# Design review: a minibinder against a bacterial restriction endonuclease subunit S

Target sequence: MSKLDDLIREYCPNGVEYKTVDQICDYVDYRGKTPNKTESGIQLVTAKNIKSGYIDYAISKEYVSKKDYDIVMKRGKPKLGDVLITTEAPCGNVAQVDKTDIALAQRVIKYRSKSPNYSNDFLKYVFLSKNFQDQLKRASTGATVKGIKGKKLNKLLIPVRAYSRAYSRAYS

Starting binder sequence: MEEFEELLDALEEYISEEAAEDPEYAERMLRLARRAYEKYKRAAESGEMDAADAFWQFVIFAEILKERVEEYVEARRRQ

Structure prediction before any mutation:
């Protein structure tokens, strides 16, 4: 058992307060009509591009025209740090927006914390955590292709506060 | 803030020991840990975040990063 294990146990022995994703975050679900794709333009980030913690722009190079961009992104444009999660094929890959000249495709939901005390960086790591991934797997449906609807994803639980006896040792 | 530094030191030690055979990965994880530490410590010191909340988020972050390092190292050894 590492020194790290000892400290984590000391500071979080009694559990964590949870809230639903939609209590903490604003979100945009891009499910709908598939955008017209072009050979050049603004890169369309699809589920293929979203990996475990990052966006791989090289693995798939699809585009939408600059003309169509405002229509495709009318529900909301990406901002740096927004957290993306895939809803199917695959379900549960997570990344953060690292440049804003992109479009977002179906099977991606964009999350942005509406709480000043809950950063998007933290949200990304929470979505990547074993606890959240296990919730997502249990909530996933489909016999052949596992997926989750945005309404169900938005009701999954994320940690917002730790309760522990070591609280008085930290900042009160 | 001694608790922040104590946790960061333990987290950095853990990463360095567990990911020793992949120095590039270890360096990436150490940078993540330092960046999170600086962000949460600054937020607590400035009053932008309640200090207890900032520290709790750093503790949860540390646990999550530990899990990811464990998964990575275990997966690498299976190759």
């Amino acid at each position: 058992m590492s020194k790290l294990d000892d400290l984590i146990r000391e500071y979080c022995p009694n559990g964590v307060e949870y809230k639903t994703v939609d209590q903490i975050c604003d979100y945009v679900d891009y499910r709908g009509k598939t955008p017209n794709k072009t050979e050049s333009g603004i890169q369309l980030v699809t589920a293929k591009n979203i990996k475990s913690g990052y966006i791989d722009y090289a693995i798939s190079k699809e585009y939408v025209s600059k003309k169509d961009y405002d229509i495709v992104m009318k529900r909301g444009k990406p901002k740096l740090g927004d957290v993306l999660i895939t809803t199917e094929a695959p379900c549960g890959n997570v990344a953060q927006v690292d440049k804003t000249d992109i479009a977002l495709a179906q099977r991606v939901i964009k999350y942005r914390s509406k709480s000043p005390n809950y950063s998007n960086d933290f949200l990304k790591y929470v979505f990547l955590s074993k606890n959240f991934q296990d919730q997502l797997k249990r909530a996933s449906t489909g016999a052949t292709v596992k997926g989750i609807k945005g309404k169900k994803l938005n009701k999954l639980l994320i940690p917002v506060r730790a309760y522990s006896r070591a609280y008085s040792r930290a900042y009160s | 803030m001694e608790e922040f530094e104590e946790l960061l030191d333990a987290l950095e030690e853990y990463i360095s020991e567990e990911a020793a055979e992949d120095p590039e990965y270890a360096e990436r994880m150490l940078r993540l840990a330092r960046r999170a530490y600086e962000k949460y410590k600054r937020a607590a010191e400035s009053g932008e975040m309640d200090a207890a909340d900032a520290f709790w988020q750093f503790v949860i972050f540390a646990e999550i990063l530990k899990e990811r390092v464990e998964e990575y190292v275990e997966a690498r050894r299976r190759q």

The 79-residue, three-helix binder covered two patches on subunit S. One was the target's N-terminal helix, including L4, I8 and Y11. The other ran from the target's N117 loop into the helix bearing F122 and Y125. Below, target residues are labelled as such, and all others belong to the binder.

All structures were computed, and each change's effect was inferred from the predicted interface rather than measured. Each mutant was built on the best design so far, called the reference.

## 1. L7Y+Y40L

Binder L7 touched target L7, and Y40 lay against target F122. The substitutions reduced predicted affinity and were discarded. Y7 reached more of the target's N-terminal helix, but L40 found no stable partner and V59 lost target Y11 and C12. Those losses probably outweighed the gain.

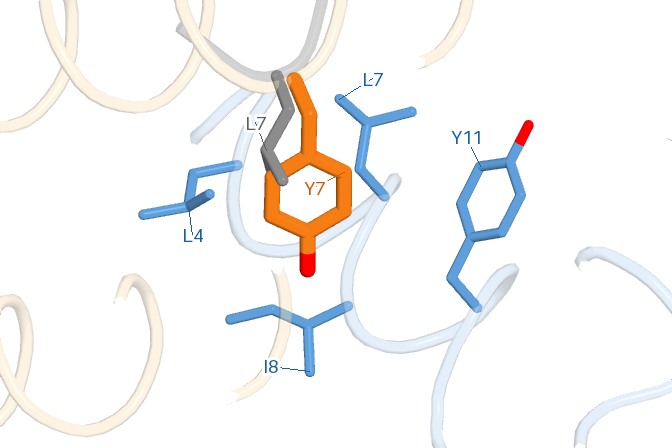
L7Y beside target L4, L7, I8 and Y11, with the old side chain gray, the new one orange and target residues blue. In every panel, a dashed line is a polar contact in that particular model; the discussion ignores those that don't recur across predictions.

## 2. L32I+K66F

L32 contacted target Y125, while K66 touched target L4 and formed a salt bridge with target D5. The mutant was predicted to underperform the reference. F66 kept both neighbors but could not pair charges, and I32 only grazed target Y125. Either loss could have been responsible.

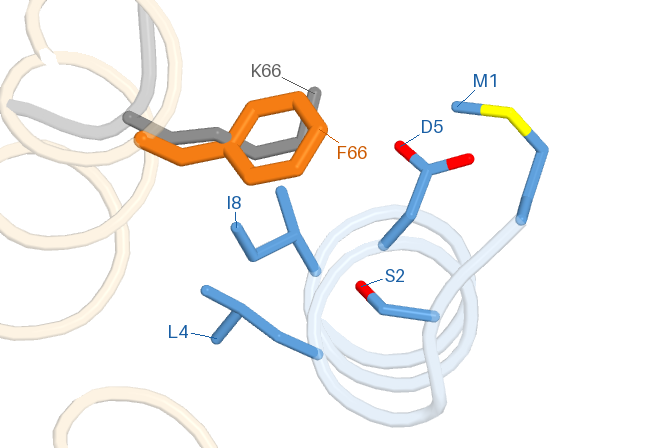
K66F beside target L4, D5 and I8.

## 3. A10V+E63P

A10 sat against target K3 and L4, and E63 against target I8. Compared with the reference, the pair was predicted to reduce affinity. V10 added target L7 and P63 retained target I8, so contacts did not explain the decline. Proline, lacking a backbone amide hydrogen, may have disturbed helix 3.

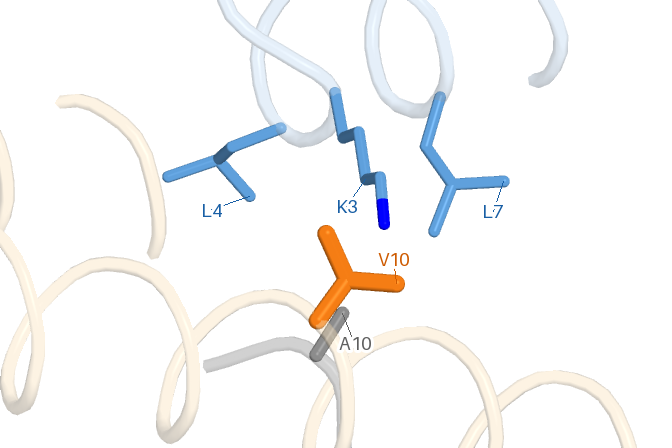
A10V beside target K3, L4 and L7.

## 4. Y40D+I64P+K66R+E67Q

Y40, I64 and K66 had partners including target F122, V126 and D5, respectively, while E67 skimmed target S129 and K130. This binder ended up binding far worse in the prediction, with no reliable placement. A charge facing target F122 and a proline within helix 3 were both plausible causes.

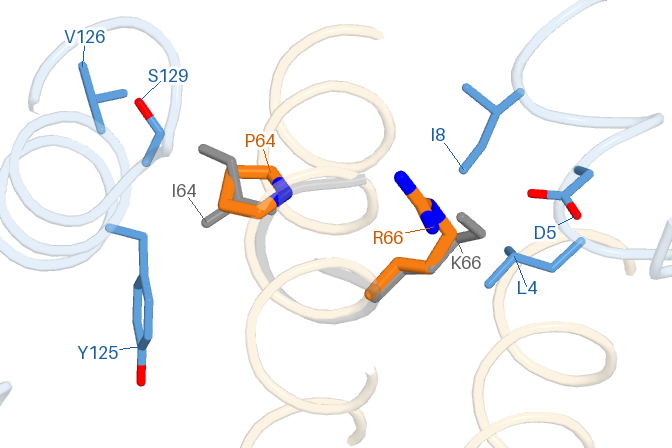
K66R and I64P laid onto the earlier design's pose, near target L4, D5, Y125 and V126.

## 5. M49Q+W56R

Loop residue M49 touched target N117, and W56 rested on target R161 and A162. Following these changes, modelled binding was much weaker. Q49 and R56 gained hydrogen bonds to the backbone of target N117 and A162, respectively. These probably could not offset replacing a broad ring with a positive charge near target R161.

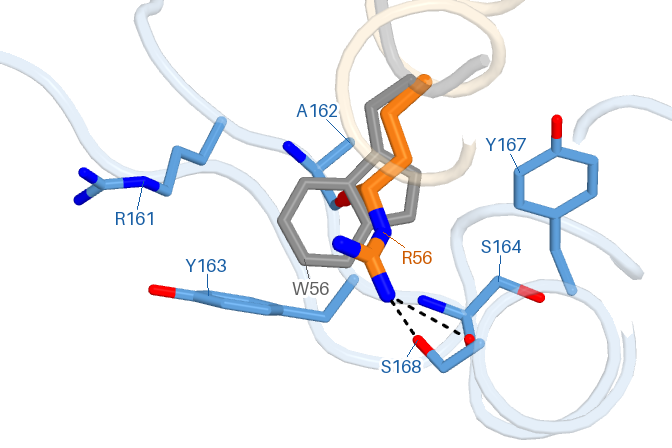
W56R beside target R161, A162 and Y167.

## 6. F4V+Q57W

F4 had no lasting target contact, whereas Q57 hydrogen-bonded to the backbone of target N117 and touched target F122. The substitutions sharply reduced predicted affinity and left the binding position uncertain. Tryptophan may have been too bulky for glutamine's polar niche, although F4V could have affected the fold.

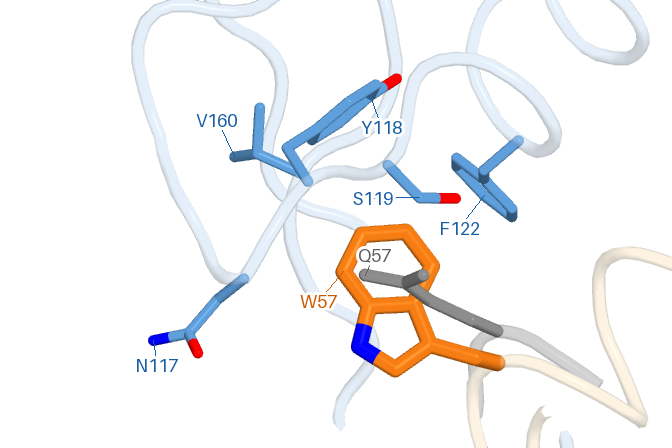
Q57W beside target N117, S119 and F122.

## 7. Y40F+A62V

Y40 lay against target F122, while A62 scarcely reached target L4 and I8. The mutant was predicted to outbind the reference by a wide margin and replaced it. F40 contacted target S119 and F122, V62 settled against target L4 and I8, and D50 and D53 engaged target N117. Valine likely filled a hydrophobic gap, and losing the hydroxyl may have improved the ring's fit, but neither change was tested alone.

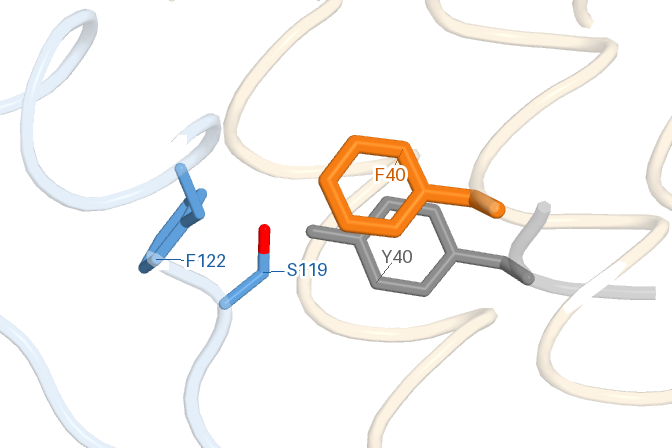
Y40F beside target S119 and F122.

## 8. E3K+F55N+Q57K+V59A

E3 and F55 touched target Y11, V59 touched target I8, and Q57 bonded to the backbone of target N117 and S119. Relative to the new reference, these changes were predicted to reduce affinity greatly. K57 lost the bond to target S119, N55 disengaged, and F40 left target F122, suggesting that both patches had loosened.

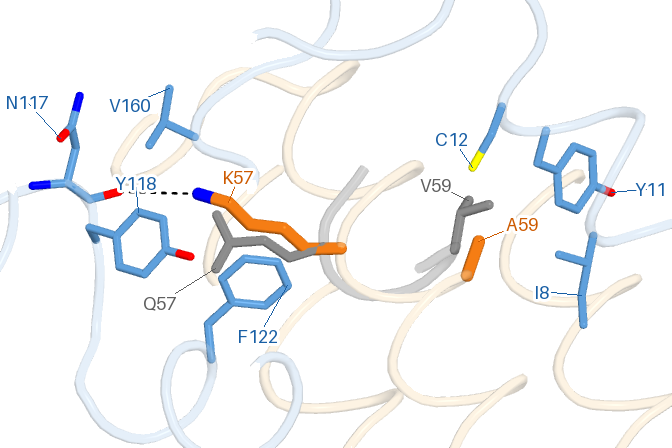
Q57K and V59A with target I8, Y11, N117 and F122.

## 9. E6W+V62Y

E6 touched target L7 and hydrogen-bonded to target Y11, while V62 met target L4 and I8. The binder ended up with worse predicted binding. W6 lost the hydrogen bond, Y62 lost target I8, and A10, L11 and Y14 all came off target L4. The larger rings may have pushed helix 1 away.

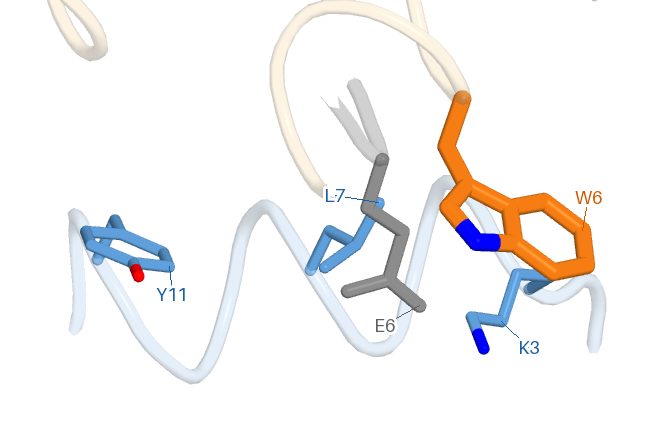
E6W beside target K3, L7 and Y11.

## 10. E3D+A10Y+Q57M+V62A

E3, A10 and V62 lined the target's N-terminal helix, and Q57 bonded to the target's N117 loop. After these changes, the binder was expected to bind far more weakly. No dependable complex emerged, but methionine's inability to replace glutamine's hydrogen bonds, crowding at position 10 and a gap at 62 were all possible causes.

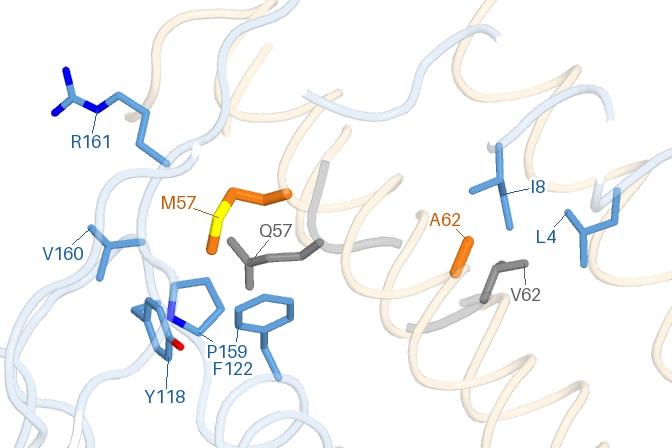
Q57M and V62A with target L4, I8, Y118 and F122.

## 11. E3M+E13P+F61L+E71D

E3, F61 and E71 contacted target Y11, Y125 and K130, respectively, and E13 brushed target K3. The substitutions were roughly neutral for predicted affinity and were not kept. M3 retained target Y11, and L61 touched target F122 and Y125, suggesting that position 61 did not need a ring. P13 and D71 made little or no contact.

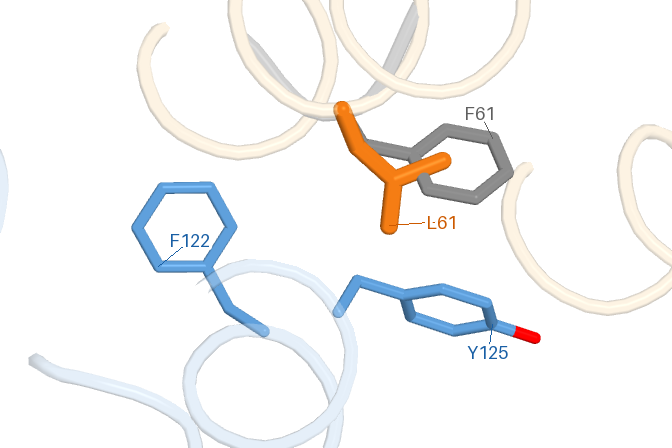
F61L beside target F122 and Y125.

## 12. L32F+A36G+F40I+F61E

L32, F61 and, marginally, A36 touched target Y125, while F40 met target S119 and F122. The mutant fell far short of the reference in predicted binding. I40 lost its partners, and E61 placed a carboxylate against target F122 and Y125. Burying that charge was probably costly, and glycine may have weakened helix 2.

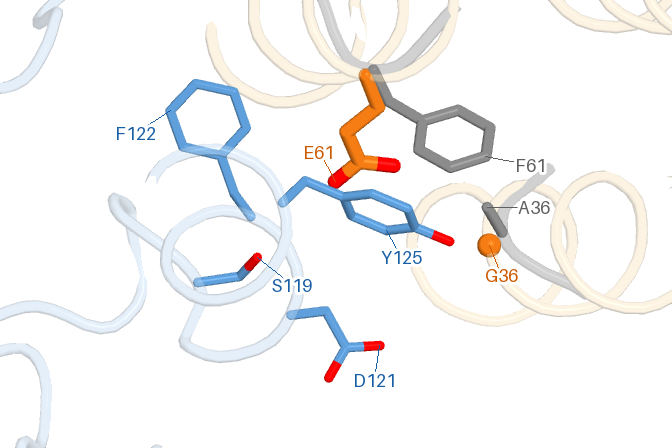
F61E and A36G near target F122 and Y125.

## 13. L32V+E67D

L32 rested on target Y125 and E67 on target K130. Against the reference, this pair was predicted to lower affinity. V32 kept its partner, but D67 had no consistent contact. Aspartate may have been too short, and both new residues generally favor helices less than those they replaced.

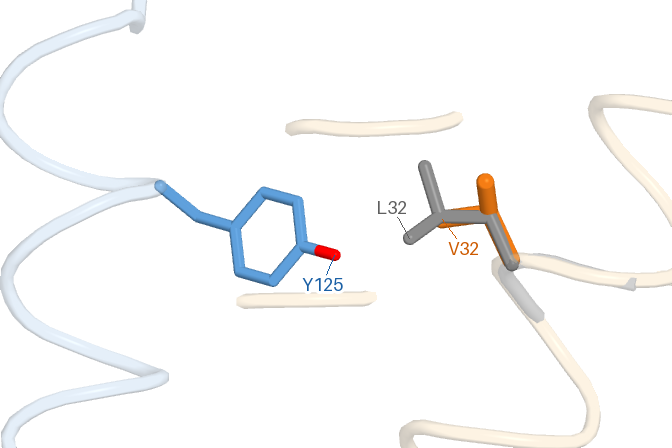
L32V beside target Y125.

## 14. R35E+M49L+V59T+R68L

M49 touched target N117 and S119, and V59 touched target I8. R68 grazed target L128, and R35 had no regular partner. The binder ended up binding better in the prediction and became the reference. T59 spanned target I8, Y11 and C12, L49 kept the loop contacts, and F40 gained target Y125 as L32 lost it. E35 and L68 stayed peripheral. Broader packing at 59 may have helped, though its contribution was not isolated.

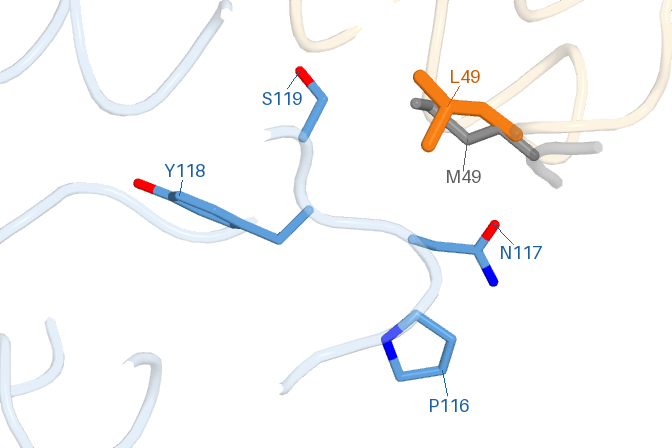
M49L beside target P116, N117, Y118 and S119.

## 15. A10V+L49F+D50R+F61I

A10 touched target L4, L49 and D50 engaged the target's N117 loop, and F61 met target Y125. Following the changes, modelled binding was about as strong as before, so the reference stood. V10 and I61 widened their contacts, and F49 held the loop. R50 kept its backbone hydrogen bond to target N117 but approached the positive target R161. Gains and losses may have cancelled.

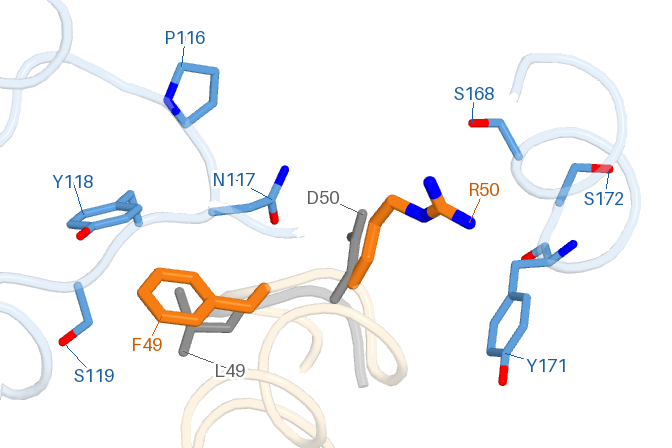
L49F and D50R near target N117, S119 and Y171.

## 16. L7K+K39F

Binder L7 touched target L7 and Y11, and K39 formed a salt bridge with target D121 near target K124. The substitutions lowered computed affinity. K7 disengaged, and E3 and E6 lost contacts too. F39 touched target S119 and D121 but could not form the bridge. A looser helix 1 and the missing charge pair probably shared the cost.

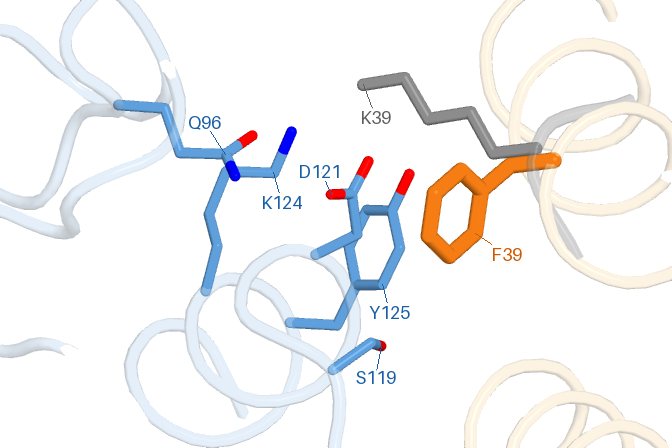
K39F beside target S119, D121 and K124.

## 17. F40I+E48D+T59I+I60L

F40 contacted target F122 and Y125, T59 spanned target I8, Y11 and C12, I60 touched target F122, and E48 skimmed the target's N117 loop. The mutant was predicted to underperform the reference severely and was dropped. L60 added target P159, but I59 kept only target Y11, and D50 lost its backbone bond to target N117. I40 again disengaged, making the missing ring a likely contributor.

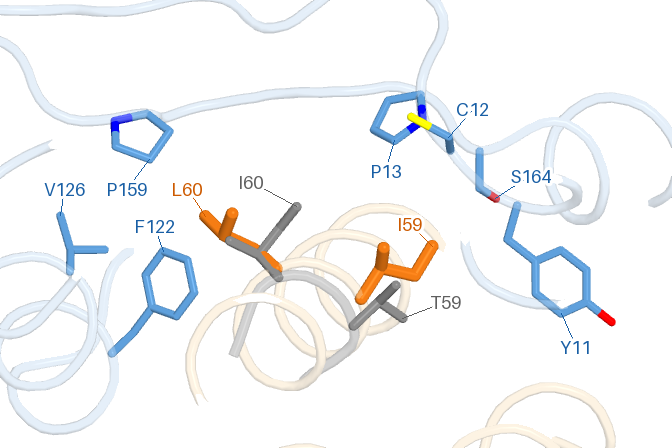
I60L and T59I with target Y11, C12, F122 and P159.

## The best design and what the predictions favor

The best design was mutant 14, carrying R35E+Y40F+M49L+V59T+A62V+R68L. Its predicted binding was far better than the starting binder's, and its interface was modelled with confidence.

Final binder sequence: MEEFEELLDALEEYISEEAAEDPEYAERMLRLAREAYEKFKRAAESGELDAADAFWQFTIFVEILKELVEEYVEARRRQ

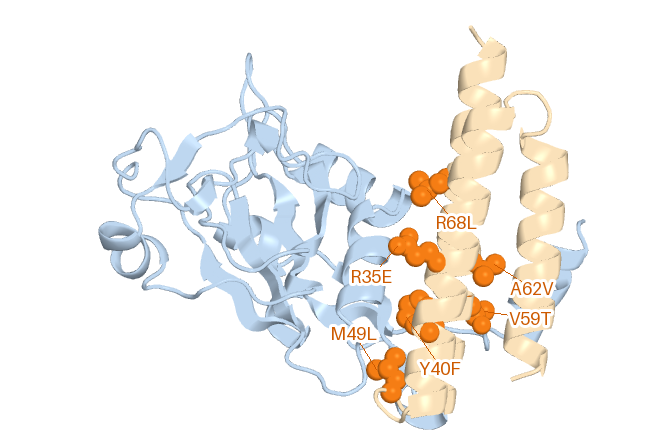
The final complex, with the target pale blue, the binder pale orange and side chains that differ from the start as orange spheres.

Because changes always came in groups, preferences at single positions remain inferences. Along the target's N-terminal helix, the predictions favored moderately sized side chains: leucine at 7, threonine at 59 and valine at 62. Mutants with tyrosine at 7 or 62, or tryptophan at 6, fared worse.

Against target F122 and Y125, they favored phenylalanine at 40, where leucine and isoleucine lost contact, and a hydrophobic residue at 61, where both were tolerated. They also favored W56 lying across target P159 to R161, and Q57 bonding to the backbone of the target's N117 loop. Every mutant that replaced either was predicted to bind far worse.

At the edges, the predictions favored keeping K39 and K66 paired with target D121 and D5. They weighed against acidic residues at 40 or 61, a charge at 7, and proline within helix 3.